# Shaping an antibody interface against a HicB-like antitoxin

A lone tryptophan sits on a helix of the target, a HicB-like antitoxin domain protein. The site around it includes basic residues toward the end of that helix, a neighbouring loop, and strands bearing valine and methionine. The binder is an antibody Fv. All structures here are predicted, and every binding outcome is computed from them rather than measured.

Target sequence: MRFKVVIIYDPEYDGYVVDVPELVGCMSQGKTIDEALENIKDAIRGWIEVEKKHGRFDIFEEKEVFLGEVTV

Starting design: VH: EVQLVQSGAEVKKPGESLKISCKGSGYDFPDYSIGWVRQMPGKGLEWMGMILLFANIIRYSPSFQGQVTISADKSITTAYLQWSSLKASDTAMYYCARLERFRKTLYYSPWGQGTLVTVSS VL: DIVMTQTPLSSPVTLGQPASISCRSSQSLLHLNGNTYLSWLQQRPGQPPRLLIYKVSNRFSGVPDRFSGSGAGTDFTLKISRVEAEDVGVYYCMQLSPLSYTFGGGTKVEIK

Numbering runs sequentially along each chain and follows no antibody scheme. Binder residues are marked heavy or light, and all others belong to the target. Each round starts from the best design so far, called the parent.

## Round 1: heavy L52R + I58L

For the heavy L52R + I58L variant, predicted affinity falls far below that of the parent. In the parent, both CDR-H2 residues make only glancing contact, heavy L52 with target G25, C26, M27 and A43, and heavy I58 with target Q29.

The variant cannot be placed reliably on the target, so it has no contacts to interpret. A long, charged arginine may fit poorly beside a largely nonpolar patch, but the effects of the two changes cannot be separated. Both are dropped.

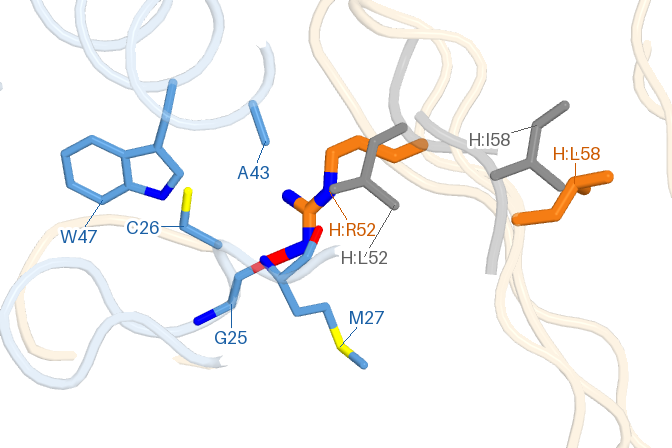
Heavy L52R + I58L, with old side chains in gray, new ones in orange, and target G25, C26, M27, A43 and W47 in blue. Here and below, any dashes link polar atoms that lie close in one sampled model; the description keeps to bonds found in a majority of the models.

## Round 2: heavy R101M

Modelling places heavy R101M above the parent. In CDR-H3, the arginine rests against the target's tryptophan, W47, whereas methionine lies against loop residues G25 and C26. Elsewhere, heavy R59 loses contact with target M27.

These partners offer arginine no countercharge, so a neutral side chain plausibly suits the spot better. The variant becomes the parent.

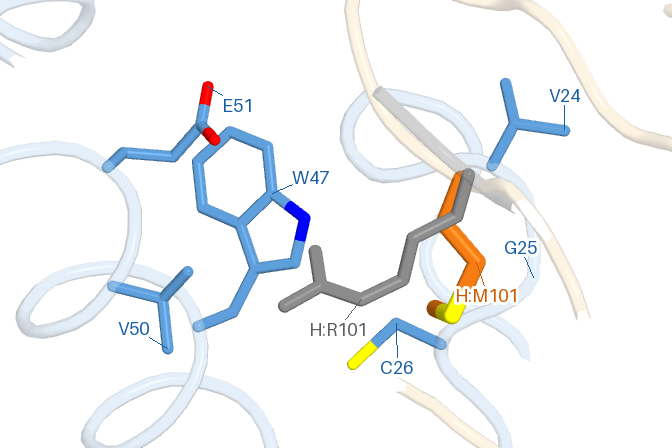
Heavy R101M with target V24, G25, C26 and W47.

## Round 3: light L99V

Following light L99V, the complex shows impaired binding in the prediction. This CDR-L3 leucine spreads across target strand residues I8, V17, V18, D19 and M27, while valine reaches only I8.

Valine is also hydrophobic, but it is shorter and branches closer to the backbone, so it probably lacks the reach to cover this surface. Leucine stays.

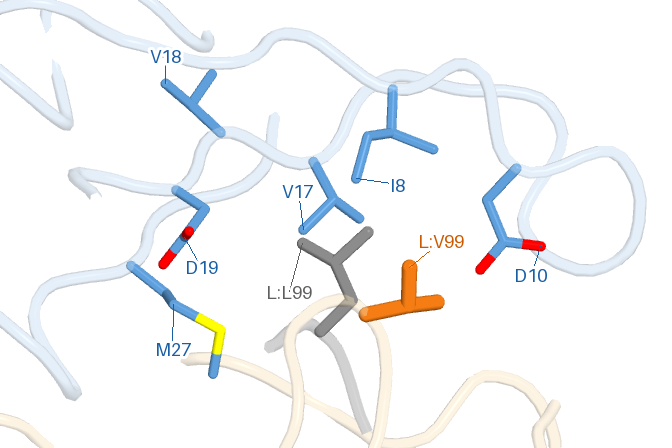
Light L99V with target I8, V17, V18, D19 and M27.

## Round 4: heavy D31E + R59F

The heavy D31E + R59F mutant has enhanced predicted binding. In CDR-H1, heavy E31 keeps the aspartate's salt bridge to target K53, hydrogen bond to H54 and contact with V50, while its packing shifts from K53 to H54. In CDR-H2, heavy R59 touches target V17 and hydrogen-bonds to Q29; phenylalanine instead lies across V17, M27, S28 and Q29.

Heavy W47 also meets target M27, while heavy Q65 loses its hydrogen bond to Q29 and light L99 leaves I8. An aromatic ring may cover the strands well enough to repay the lost bonds, although this round alone cannot assign the credit. Both changes are carried forward.

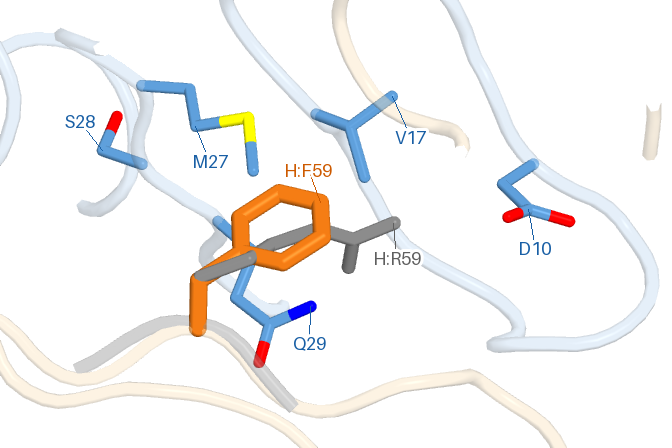
Heavy R59F with target V17, M27, S28 and Q29.

## Round 5: heavy F102Y

In the computational screen, heavy F102Y is predicted to leave binding about the same. Either ring at this CDR-H3 position sits against target W47, V50 and E51, and heavy P62 gains a contact with target Y13. The added hydroxyl apparently finds no useful partner, and the parent is kept.

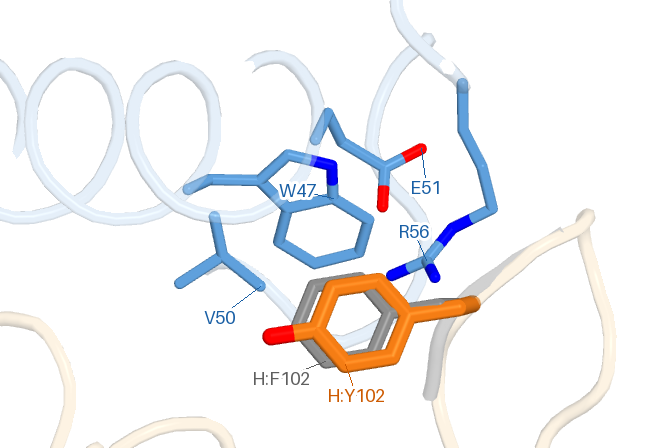
Heavy F102Y with target W47, V50, E51 and R56.

## Round 6: heavy M50L + I57T + M101T

For heavy M50L + I57T + M101T, predicted affinity rises above the parent's. In CDR-H2, heavy L50 only grazes target M27, which methionine contacts more fully. Heavy T57 keeps the isoleucine's contacts with target S28 and A43 but gives up N39 and D42. In CDR-H3, heavy M101 touches target G25 and W47 in this parent, and threonine retains only W47.

Heavy K104 gains contact with target V24, while heavy W47 leaves target M27 and heavy F102 leaves target W47 and V50. Contacts are mostly lost, so they do not explain the gain, and no single change can claim it. All three enter the parent.

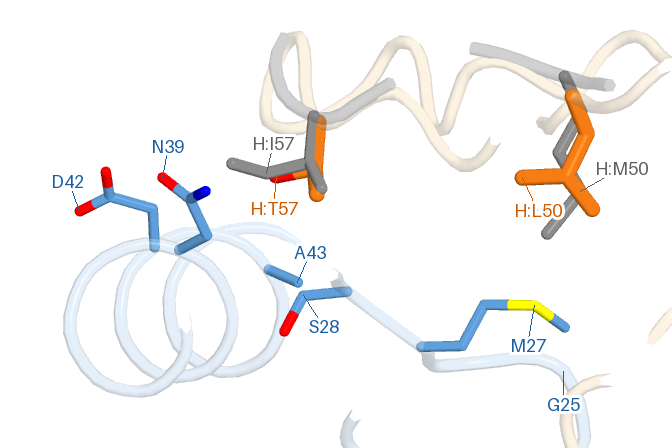
Heavy M50L + I57T with target M27, S28, N39, D42 and A43.

## Round 7: heavy F59R

Modelling ranks heavy F59R below the parent. The restored arginine touches target V17, M27 and Q29 but misses S28, and both it and heavy Q65 regain hydrogen bonds to Q29.

This reversal isolates one of the changes from round 4. It suggests that the strand surface favors a flat, nonpolar ring over hydrogen bonds that must compete with water. Phenylalanine stays.

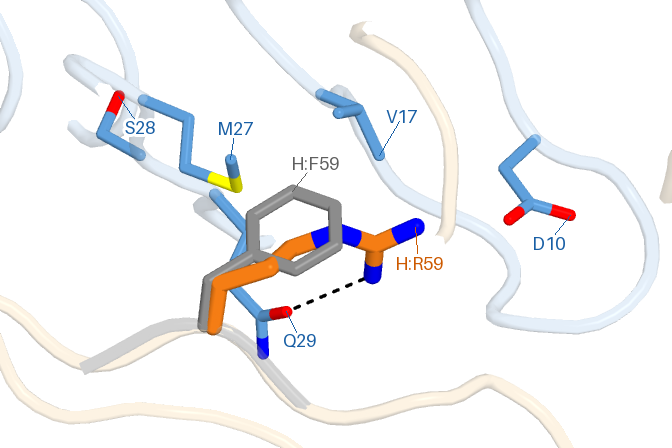
Heavy F59R with target V17, M27, S28 and Q29.

## Round 8: heavy E31L + light L99M

Following heavy E31L + light L99M, the modelled complex shows severely impaired binding. Heavy L31 touches target V50 and R56 but cannot make the glutamate's salt bridge to K53 or its hydrogen bond to H54. Light M99 keeps target V17, V18 and D19 and adds I8.

Heavy D28 picks up packing and a hydrogen bond with target H54, and heavy W47 returns to target M27, yet these do not compensate. Losing the acid is a likely cause, though the methionine may contribute. Neither change is kept.

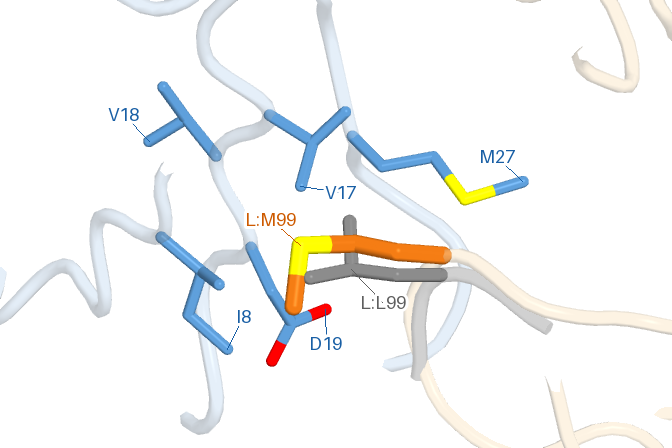
Light L99M with target I8, V17, V18 and D19.

## Round 9: heavy A55V + T57R

The heavy A55V + T57R mutant has greatly diminished predicted binding. In CDR-H2, heavy V55 adds target D42 to the alanine's contact with A43. Heavy R57 abandons target S28 and A43 to touch and hydrogen-bond with N39 and form a salt bridge with D42. Nearby, heavy F54 gains target A43 but loses V50.

The larger side chains may displace the loop from its seat on the helix, at a cost that the new salt bridge does not repay. Either or both could be responsible, and the parent stands.

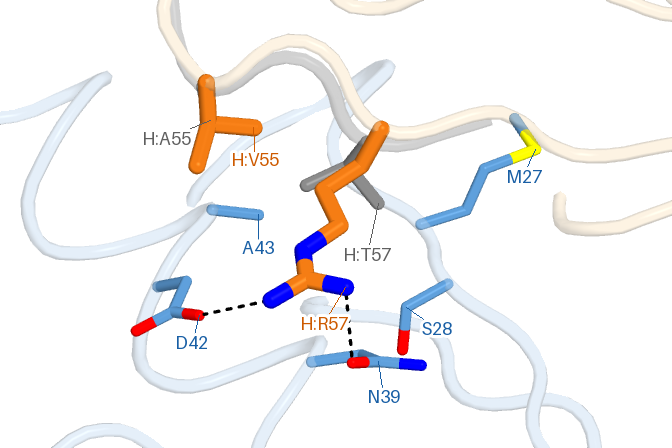
Heavy A55V + T57R with target S28, N39, D42 and A43.

## Round 10: heavy I58V

Heavy I58V is predicted to leave binding essentially unchanged. Both side chains merely brush target Q29, so trimming a methyl group probably removes little from the interface. Heavy T57 loses its contact with target A43 at no evident cost. The change is not adopted.

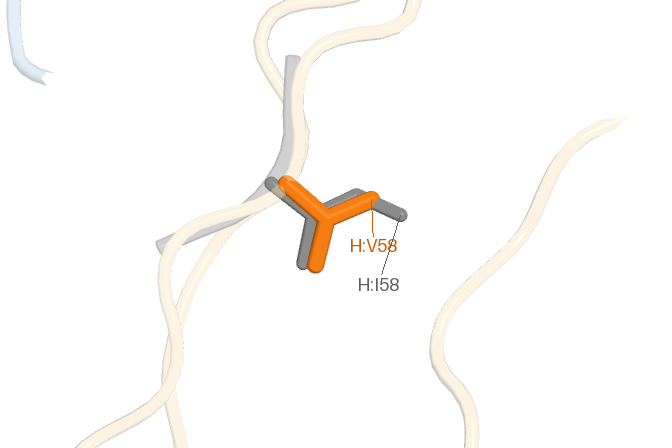
Heavy I58V, with no target residue near enough to be drawn.

## Round 11: heavy E31D

For heavy E31D, computed affinity stays about level with the parent's. Aspartate preserves the salt bridge to target K53, the hydrogen bond to H54 and the contact with V50, while leaning on K53 in place of H54. Heavy D28 also gains a salt bridge to K53.

Either acid appears to serve, which further points to heavy R59F as the useful change in round 4. The parent keeps glutamate.

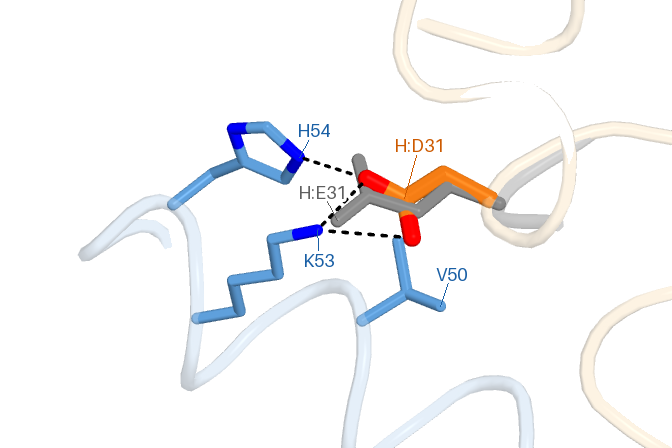
Heavy E31D with target V50, K53 and H54.

## Round 12: light L32N

Modelling puts light L32N roughly level with the parent. The CDR-L1 leucine rests on target P21, whereas asparagine makes no lasting contact with the target. This small hydrophobic contact therefore seems to contribute little. The parent is retained.

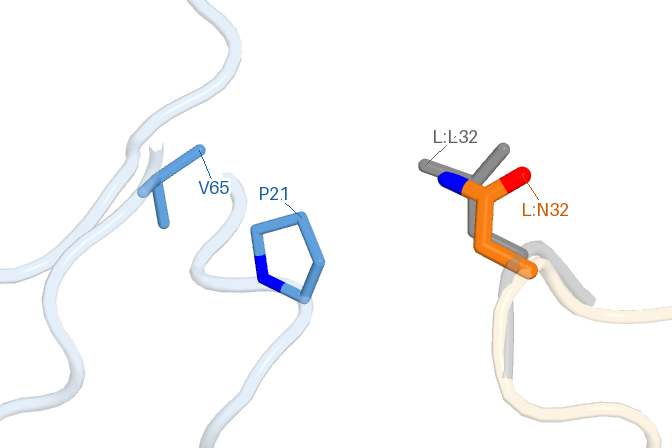
Light L32N with target P21 and V65.

## Round 13: light L32I

Following light L32I, the complex shows much the same predicted binding. Isoleucine keeps the leucine's nonpolar character but only skims target P21. With both a polar and a nonpolar replacement tolerated, the position looks peripheral. Leucine remains.

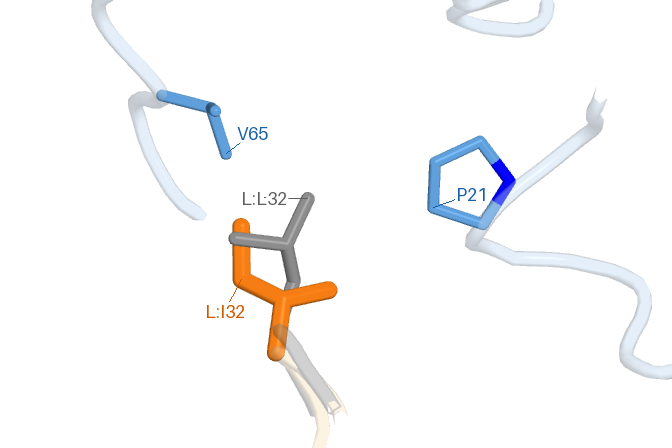
Light L32I with target P21 and V65.

## Round 14: heavy E31L + heavy I58M + light Y101I

In the heavy E31L + heavy I58M + light Y101I mutant, predicted binding is sharply diminished. Heavy L31 touches target V50, E51, H54 and R56 but again forfeits the polar bonds to K53 and H54. Heavy M58, like isoleucine, hardly reaches target Q29. In CDR-L3, light Y101 lies against target M27, whereas isoleucine finds no stable partner.

The surroundings shift too. Heavy T57 loses target S28 and A43, and light L32 loses P21, while heavy D28, L52 and P62 gain target H54, M27 and Y13, respectively. The missing acid and the missing ring are both plausible causes, but their shares are unknown. All three changes are discarded.

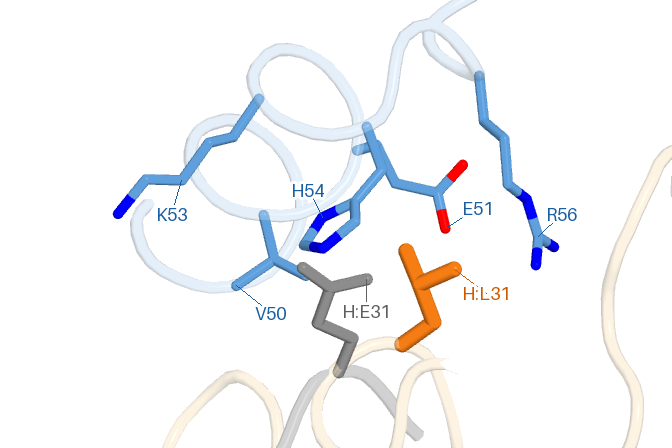
Heavy E31L with target V50, E51, K53, H54 and R56.

## Round 15: heavy E31I

In the computational screen, heavy E31I is predicted to weaken binding. Isoleucine contacts target V50, H54 and R56, but the salt bridge to K53 and the hydrogen bond to H54 disappear. Target R56 gains a hydrogen bond from heavy Y32 and a salt bridge from heavy E100, which do not make up the loss.

This single change supports the inference from rounds 8 and 14 that nonpolar contact is a poor substitute for a carboxylate at this end of the helix. Glutamate stays.

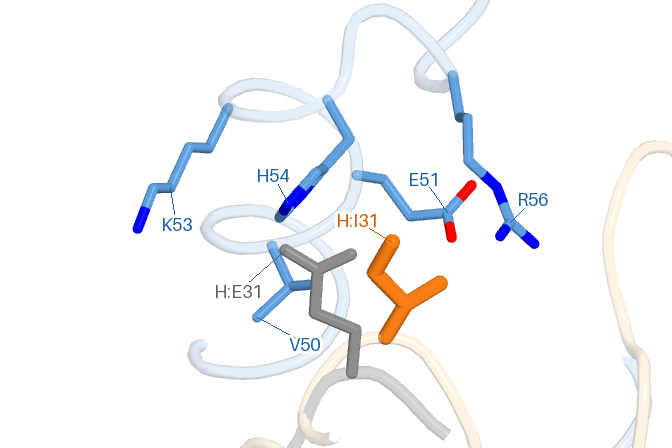
Heavy E31I with target V50, K53, H54 and R56.

## The resulting design

The best design is the parent established in round 6, and its predicted binding is far better than that of the starting design. It carries heavy D31E + M50L + I57T + R59F + R101T with an unchanged light chain, and its interface is modelled with confidence.

Final design: VH: EVQLVQSGAEVKKPGESLKISCKGSGYDFPEYSIGWVRQMPGKGLEWMGLILLFANTIFYSPSFQGQVTISADKSITTAYLQWSSLKASDTAMYYCARLETFRKTLYYSPWGQGTLVTVSS VL: DIVMTQTPLSSPVTLGQPASISCRSSQSLLHLNGNTYLSWLQQRPGQPPRLLIYKVSNRFSGVPDRFSGSGAGTDFTLKISRVEAEDVGVYYCMQLSPLSYTFGGGTKVEIK

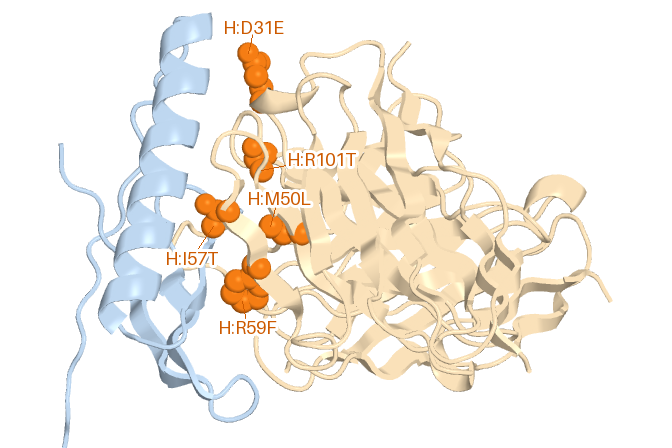
The whole final complex, with the target in pale blue, the binder in pale orange, and side chains that differ from the start as orange spheres.

## What this target wants from a binder

The predictions favor an acid, either glutamate or aspartate, at heavy 31 facing target K53 and H54. On the strands, they favor phenylalanine at heavy 59 over target V17, M27, S28 and Q29, and a side chain with leucine's reach at light 99. Near target W47, they prefer an uncharged residue such as methionine or threonine at heavy 101.

The best model also places heavy F54 against the helix, small residues at heavy 55 and 57 beside target A43, and light Y101 against target M27, though none of these is tested alone. Heavy I58V, heavy F102Y and both replacements at light 32 make little predicted difference.

The predictions argue against an aliphatic residue at heavy 31, valine at light 99, and arginine at heavy 59 or 101. On the weaker evidence of combined changes, they also disfavor arginine at heavy 52 and added bulk at heavy 55 and 57. Overall, they favor a negative charge opposite the basic end of the helix and well-fitted neutral side chains across the middle of the site.